Designing a minibinder against a DUF7344 protein

The target is a DUF7344 domain-containing protein from Natrialbaceae.

Target sequence: MLDLTFQILSNKQRRQLLTKLLESRNDTGVCVPEEVVDEDQQLEEATLELRHRHLPLLEEAQFVEWNSSRHTVERGAKFGEIRPLLRLLTTNPHNLPGEWT

Starting binder sequence: SEKKEELREEFKAARRLMKAMMRALRRRLRNVDDDDEEERRKLRAKIKNLKKLIRFALKIFINIFGDDDEEDREIIRAFRRLLN

The predicted pose of the binder on its target:
């Protein structure tokens, strides 16, 4: 559990998704991939990584609930456990240690 | 105020999570095979990175709350103990 939490939070893409969830009103979730992945030339690759690596890990840890048929992600049952650290990571993004940017 | 107290509680909760993460990493480091220098190096790097995050959190806390209140001084000391 705690090893999984460190693994999840050490990846920038997973933190960006969790930050989007933190900033949402939490009653509608976040649309994937549109609200998570930027419209750059890497969109297809980022979408595959989101679906096949990031969402399964986040779901396993219960930080998110993924509805693949509606293409939405909502806060999971254990999202509250990481909320304080996640909020801290997003408060002063310019001063984050390089490994956490 | 209520907002400031909520923020203080969030720092305390973040500290508790980082403490648990540090304990888990140190436990893994103790259990690495003597011959596995690569795994040992990776774990020491993770611990170093977590310490940087703890220092970042502590710096922010001091900026917001200072060290005038005994409760806040206790929180600062608790953060510093994680860096030992």
């Amino acid at each position: 559990m705690l090893d999984l939490t460190f693994q999840i939070l050490s990846n920038k893409q997973r933190r960006q998704l969790l930050t989007k969830l933190l900033e949402s009103r939490n009653d509608t979730g976040v649309c994937v991939p549109e609200e998570v992945v930027d419209e750059d030339q890497q969109l297809e690759e980022a979408t595959l990584e989101l679906r096949h690596r990031h969402l399964p890990l986040l779901e396993e840890a219960q930080f998110v609930e993924w509805n693949s048929s509606r293409h939405t992600v909502e806060r999971g049952a254990k999202f509250g456990e990481i909320r304080p650290l996640l909020r801290l990571l997003t408060t002063n993004p310019h001063n984050l240690p390089g490994e956490w940017t | 105020s209520e907002k400031k107290e909520e923020l203080r509680e969030e720092f305390k909760a973040a500290r508790r999570l980082m403490k648990a993460m540090m304990r888990a990493l140190r436990r893994r480091l103790r259990n690495v095979d003597d011959d596995d220098e690569e795994e040992r190096r990776k774990l020491r790097a993770k611990i170093k990175n977590l310490k940087k995050l703890i220092r970042f959190a502590l710096k922010i806390f001091i900026n917001i709350f200072g060290d005038d209140d005994e409760e806040d001084r206790e929180i600062i000391r608790a953060f510093r103990r994680l860096l030992n």

Every gain, loss or lack of change described here, like every structure, is estimated by computation rather than measured.

1. In the starting design, our first reference, binder N49 on helix 2 lies against target E99 and makes a backbone hydrogen bond with target W100. What does N49->F do? The variant ranks lower. Its placement on the target is uncertain, but a bulky nonpolar ring may be a poor match for the target's charged C-terminal end.

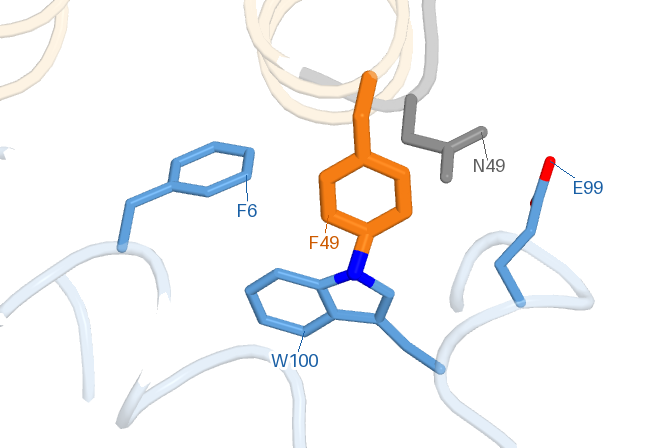
N49->F near target F6, E99 and W100, with the old side chain gray, the new one orange and target residues blue. Here and below, any dashes link polar atoms that lie close in one sampled model; a bond that most other predictions lack is treated as absent in the text.

2. Binder L53, also on helix 2, rests against target L89 and W100. How does L53->E fare? It comes out far behind in the prediction, with no reliable binding geometry. The likely cost is putting a carboxylate, which prefers water, among hydrophobic side chains.

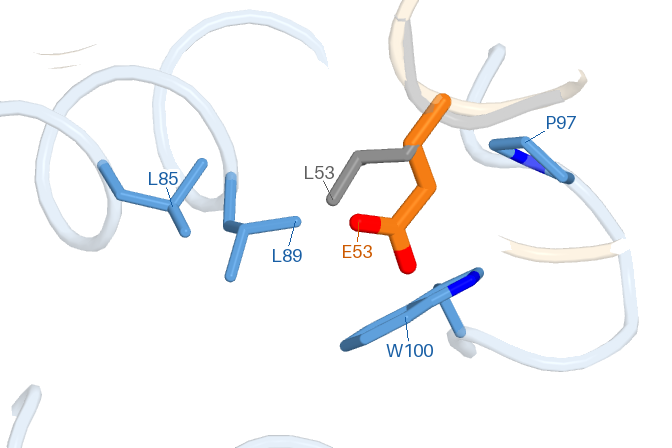
L53->E laid onto the reference pose, with target L85, L89, P97 and W100.

3. A turn further along, binder A57 touches target L88. What follows from A57->E? The edit is computed to be strongly unfavorable. The new contacts cannot be established, and either the added charge or the added size could be responsible.

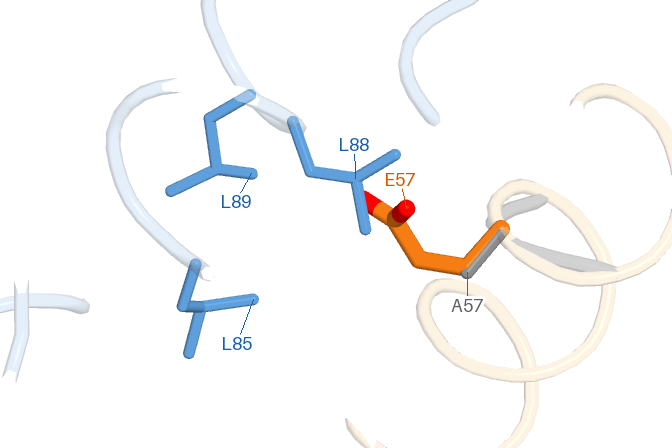
A57->E overlaid on the reference pose, beside target L85, L88 and L89.

4. What if A57->Y puts an uncharged aromatic in place of that alanine beside target L88? This variant ranks far lower and cannot be placed with confidence. Since glutamate and tyrosine both do badly, limited room is a plausible shared cause.

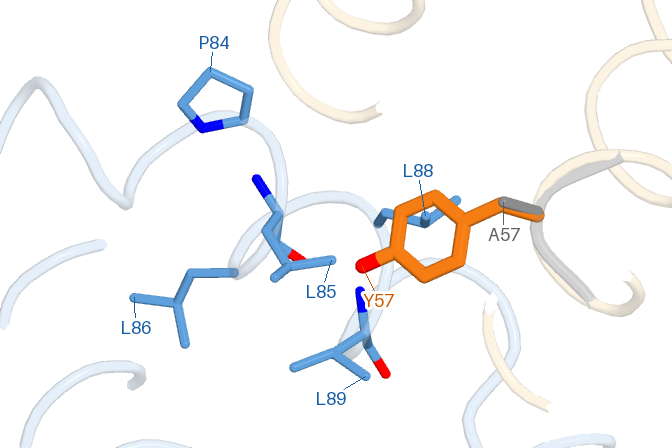
A57->Y superimposed on the reference pose, near target L85, L88 and L89.

5. On helix 1, binder M21 meets the ring of target F6. What is the effect of M21->A? It is predicted to destabilize the complex. No dependable structure emerges, though alanine is probably too short to cover the ring as a flexible methionine can.

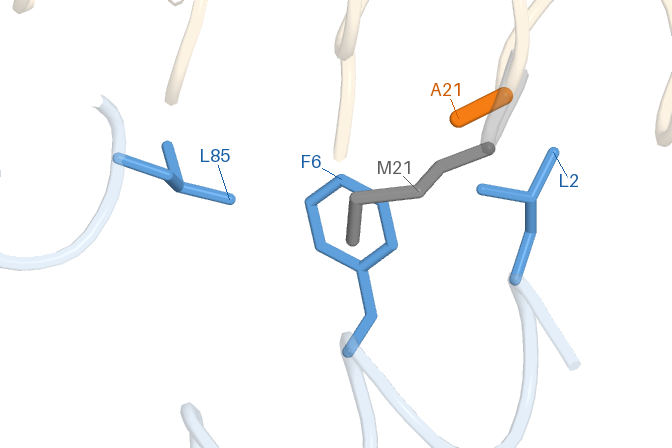
M21->A with target L2, F6 and L85.

6. Binder E10, earlier on helix 1, lies along target R87 and forms a salt bridge with it. Where does E10->Y rank? Far lower than the reference, and its binding mode is unresolved. Tyrosine has no negative charge to offer the arginine, which may explain the drop.

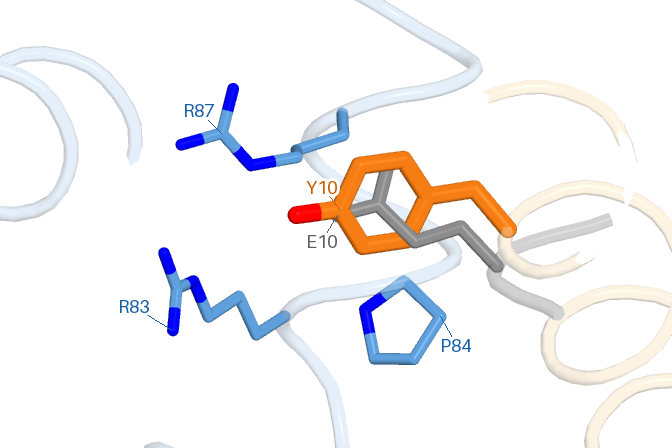
E10->Y with target R83, P84 and R87.

7. Binder F56 on helix 2 sits against N92, N95, L96 and P97 in the target's terminal loop. Does F56->H help or hurt? The edit is computed to be unfavorable. Without a trustworthy pose, we can only infer that a smaller, more polar ring covers the leucine and proline less well.

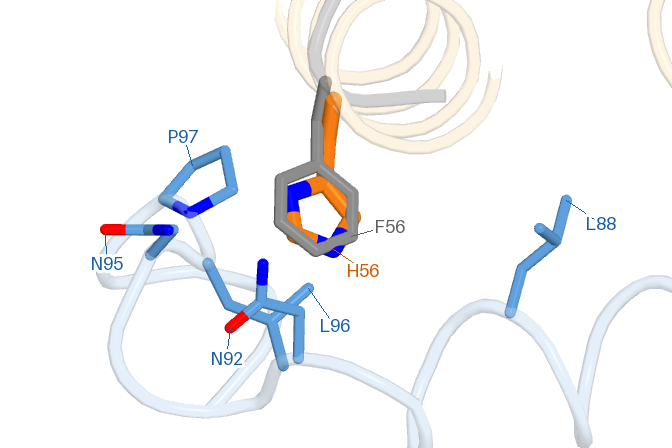
F56->H beside target L88, N92, N95, L96 and P97.

8. Binder M18 on helix 1 contacts L85 on a target helix. What happens with M18->Q? The variant falls far behind in the prediction, leaving its contacts uncertain. Glutamine is about as long as methionine, so the likelier problem is a polar amide at a hydrophobic site.

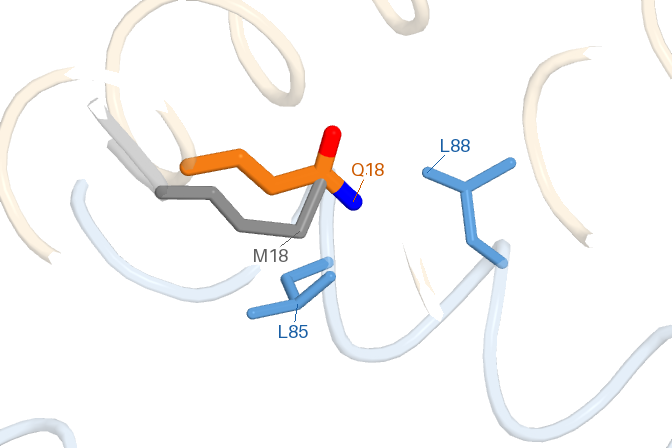
M18->Q near target L85 and L88.

9. Back at the binder phenylalanine facing target N92, N95, L96 and P97, how does F56->R compare with the reference? It is predicted to destabilize the complex greatly, and no clear arrangement is found. Taken with histidine, this suggests that the site prefers a broad, mostly nonpolar ring and tolerates a positive charge poorly.

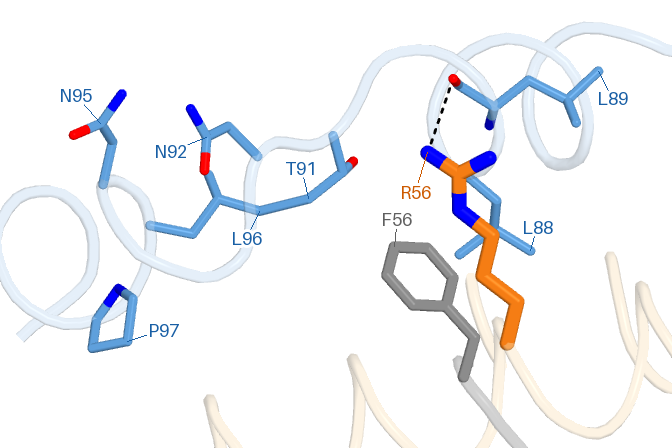
F56->R among target L88, L89, N92, N95, L96 and P97.

10. Binder A20 on helix 1 presses its methyl group against target L2. What comes of A20->G? The variant ranks far higher and becomes the reference. G20 only grazes L2, but contacts appear elsewhere: binder M21 with target T5, binder A24 with target D3, and binder F56 with target L88. Glycine usually costs a helix some stability, but removing the methyl may let the two proteins settle together more closely.

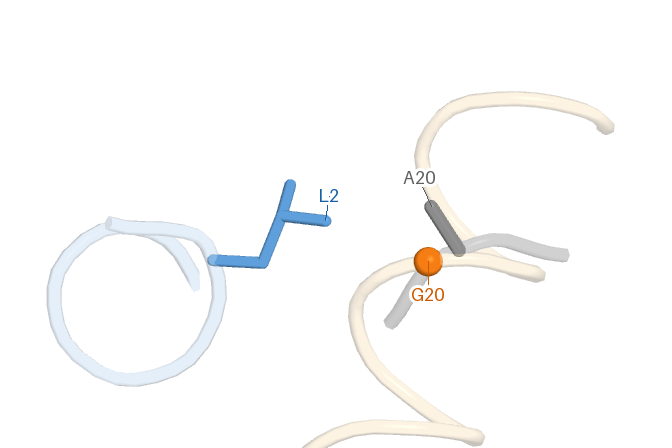
A20->G next to target L2.

11. In this reference, binder E10 only brushes target P84 and R87. What does shortening it with E10->D do? The edit is computed to be favorable and joins G20 in the reference. D10 forms a salt bridge with R87, while binder A14 gains contact with target L85 and binder L53 loses target L89. The shorter side chain seems to position its charge better for the arginine.

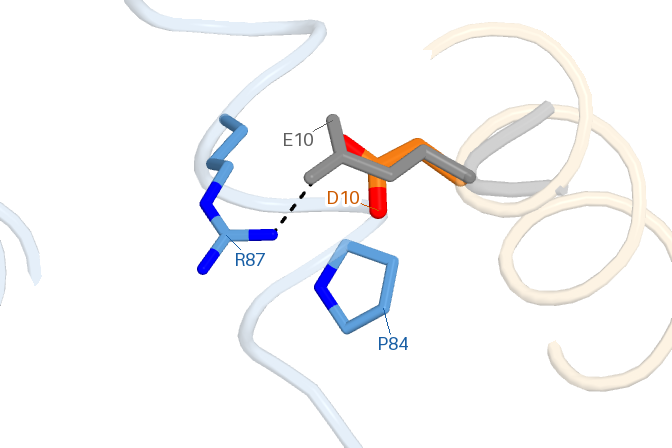
E10->D with target P84 and R87.

12. With binder D10 now paired with target R87, how does D10->W fare? It ranks far lower, and the model gives no firm placement. As with tyrosine, a large aromatic surface appears to be no substitute for an acid here.

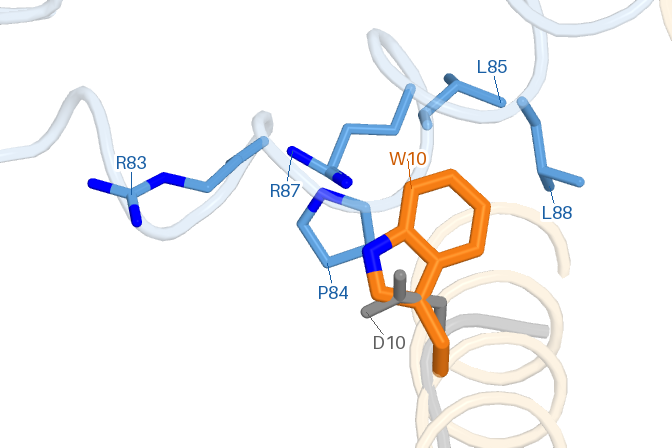
D10->W near target R83, P84, L85, R87 and L88.

13. Binder K52 on helix 2 touches target P97 and E99, forming a salt bridge with the latter. What is the result of K52->A? The variant comes out behind in the prediction. A52 still reaches P97 but no longer meets E99, so the lost charge pair is the probable cause.

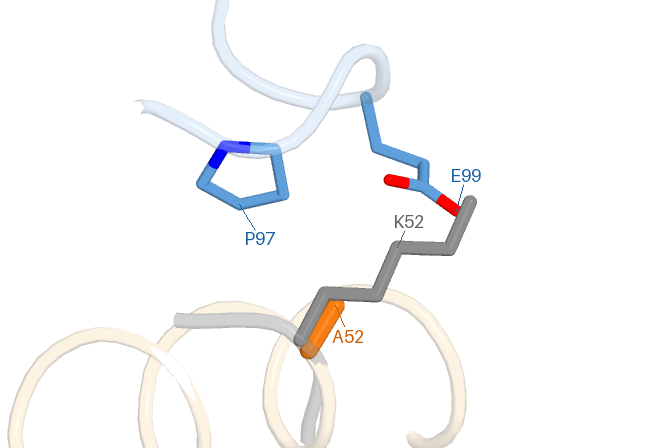
K52->A beside target P97 and E99.

14. Binder L25 on helix 1 leans on target F6. How does the complex respond to L25->F? The edit is predicted to destabilize it severely. F25 keeps F6 and adds target D3, while binder L53 regains target L89 and binder A24 loses target L2. These contacts do not explain so large a drop.

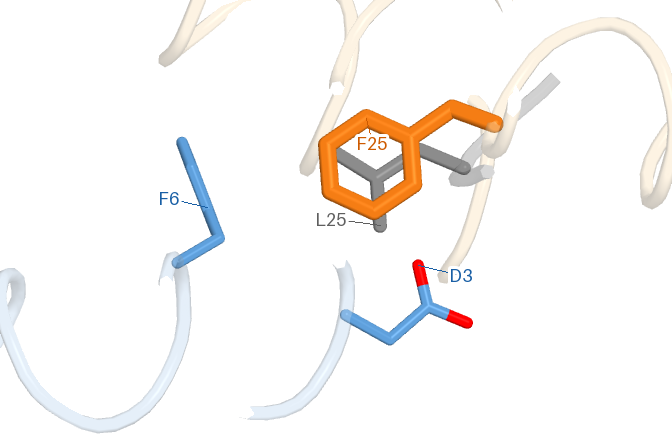
L25->F with target D3 and F6.

15. Binder F56 still lies against target N92, N95, L96 and P97. What does F56->W bring? It is predicted to stabilize the complex and is carried into the reference. W56 contacts target L88, L89, N92, L96 and P97 and hydrogen-bonds to the backbone of target H94, while binder D10 gains packing against target P84 and L88. The indole probably suits this site because it spans helix and loop and offers an NH donor that phenylalanine lacks.

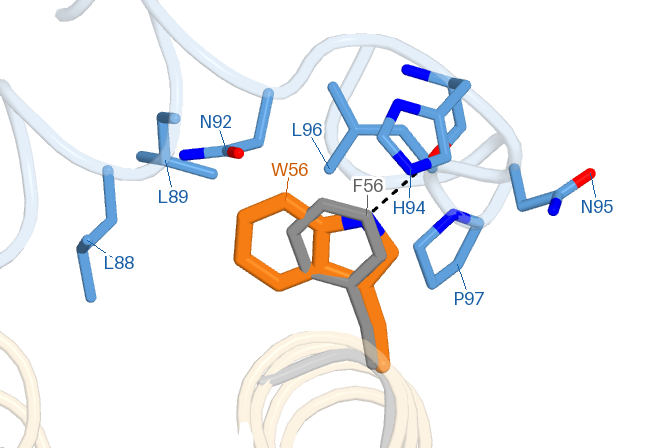
F56->W among target L88, L89, N92, H94, L96 and P97.

16. Binder L53 now sits against target L85 and W100. What does L53->E do in this setting? It is again computed to be strongly unfavorable, with no credible pose, and the reference stands. The gains elsewhere apparently cannot offset a charge in this hydrophobic patch.

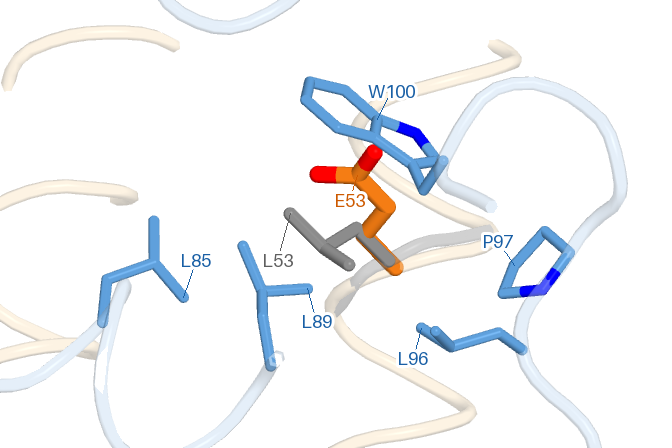
L53->E laid onto the reference pose, with target L85, L89, L96, P97 and W100.

The best design carries E10->D + A20->G + F56->W and ranks far higher than the start, with a confidently predicted interface.

Final binder sequence: SEKKEELREDFKAARRLMKGMMRALRRRLRNVDDDDEEERRKLRAKIKNLKKLIRWALKIFINIFGDDDEEDREIIRAFRRLLN

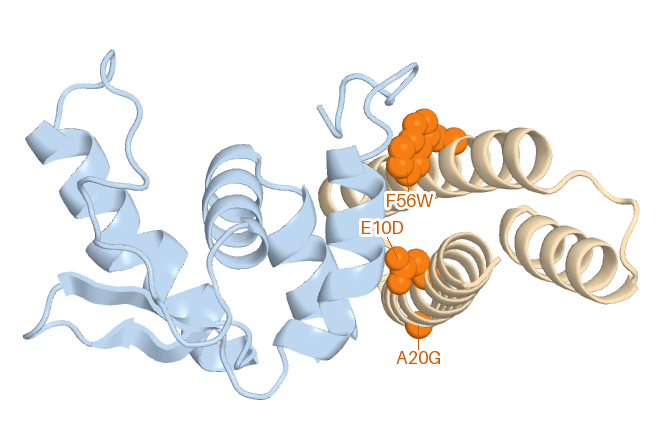
The whole final complex, with the target pale blue, the binder pale orange and side chains that differ from the start as orange spheres.

The predictions favor a binder whose two helices lay a hydrophobic face over target F6, L85, L88, L89 and W100. Binder M18, M21 and L53 supply nonpolar side chains that appear worth keeping, and leucine is preferred to phenylalanine at 25. Binder F11, L17 and L50 also line this face, though they were not varied. Tryptophan is the best residue tried at 56, where it combines broad packing with a hydrogen bond to the target loop. Small residues are favored at 20 (glycine) and 57 (alanine).

Around that face, the predictions favor matched polar partners: aspartate at binder position 10 for target R87, lysine at 52 for target E99, and asparagine at 49 beside target E99 and W100. They disfavor aromatics at 10, 49 and 57, glutamate at 53 or 57, glutamine at 18, histidine or arginine at 56, and trimming 21 or 52 to alanine.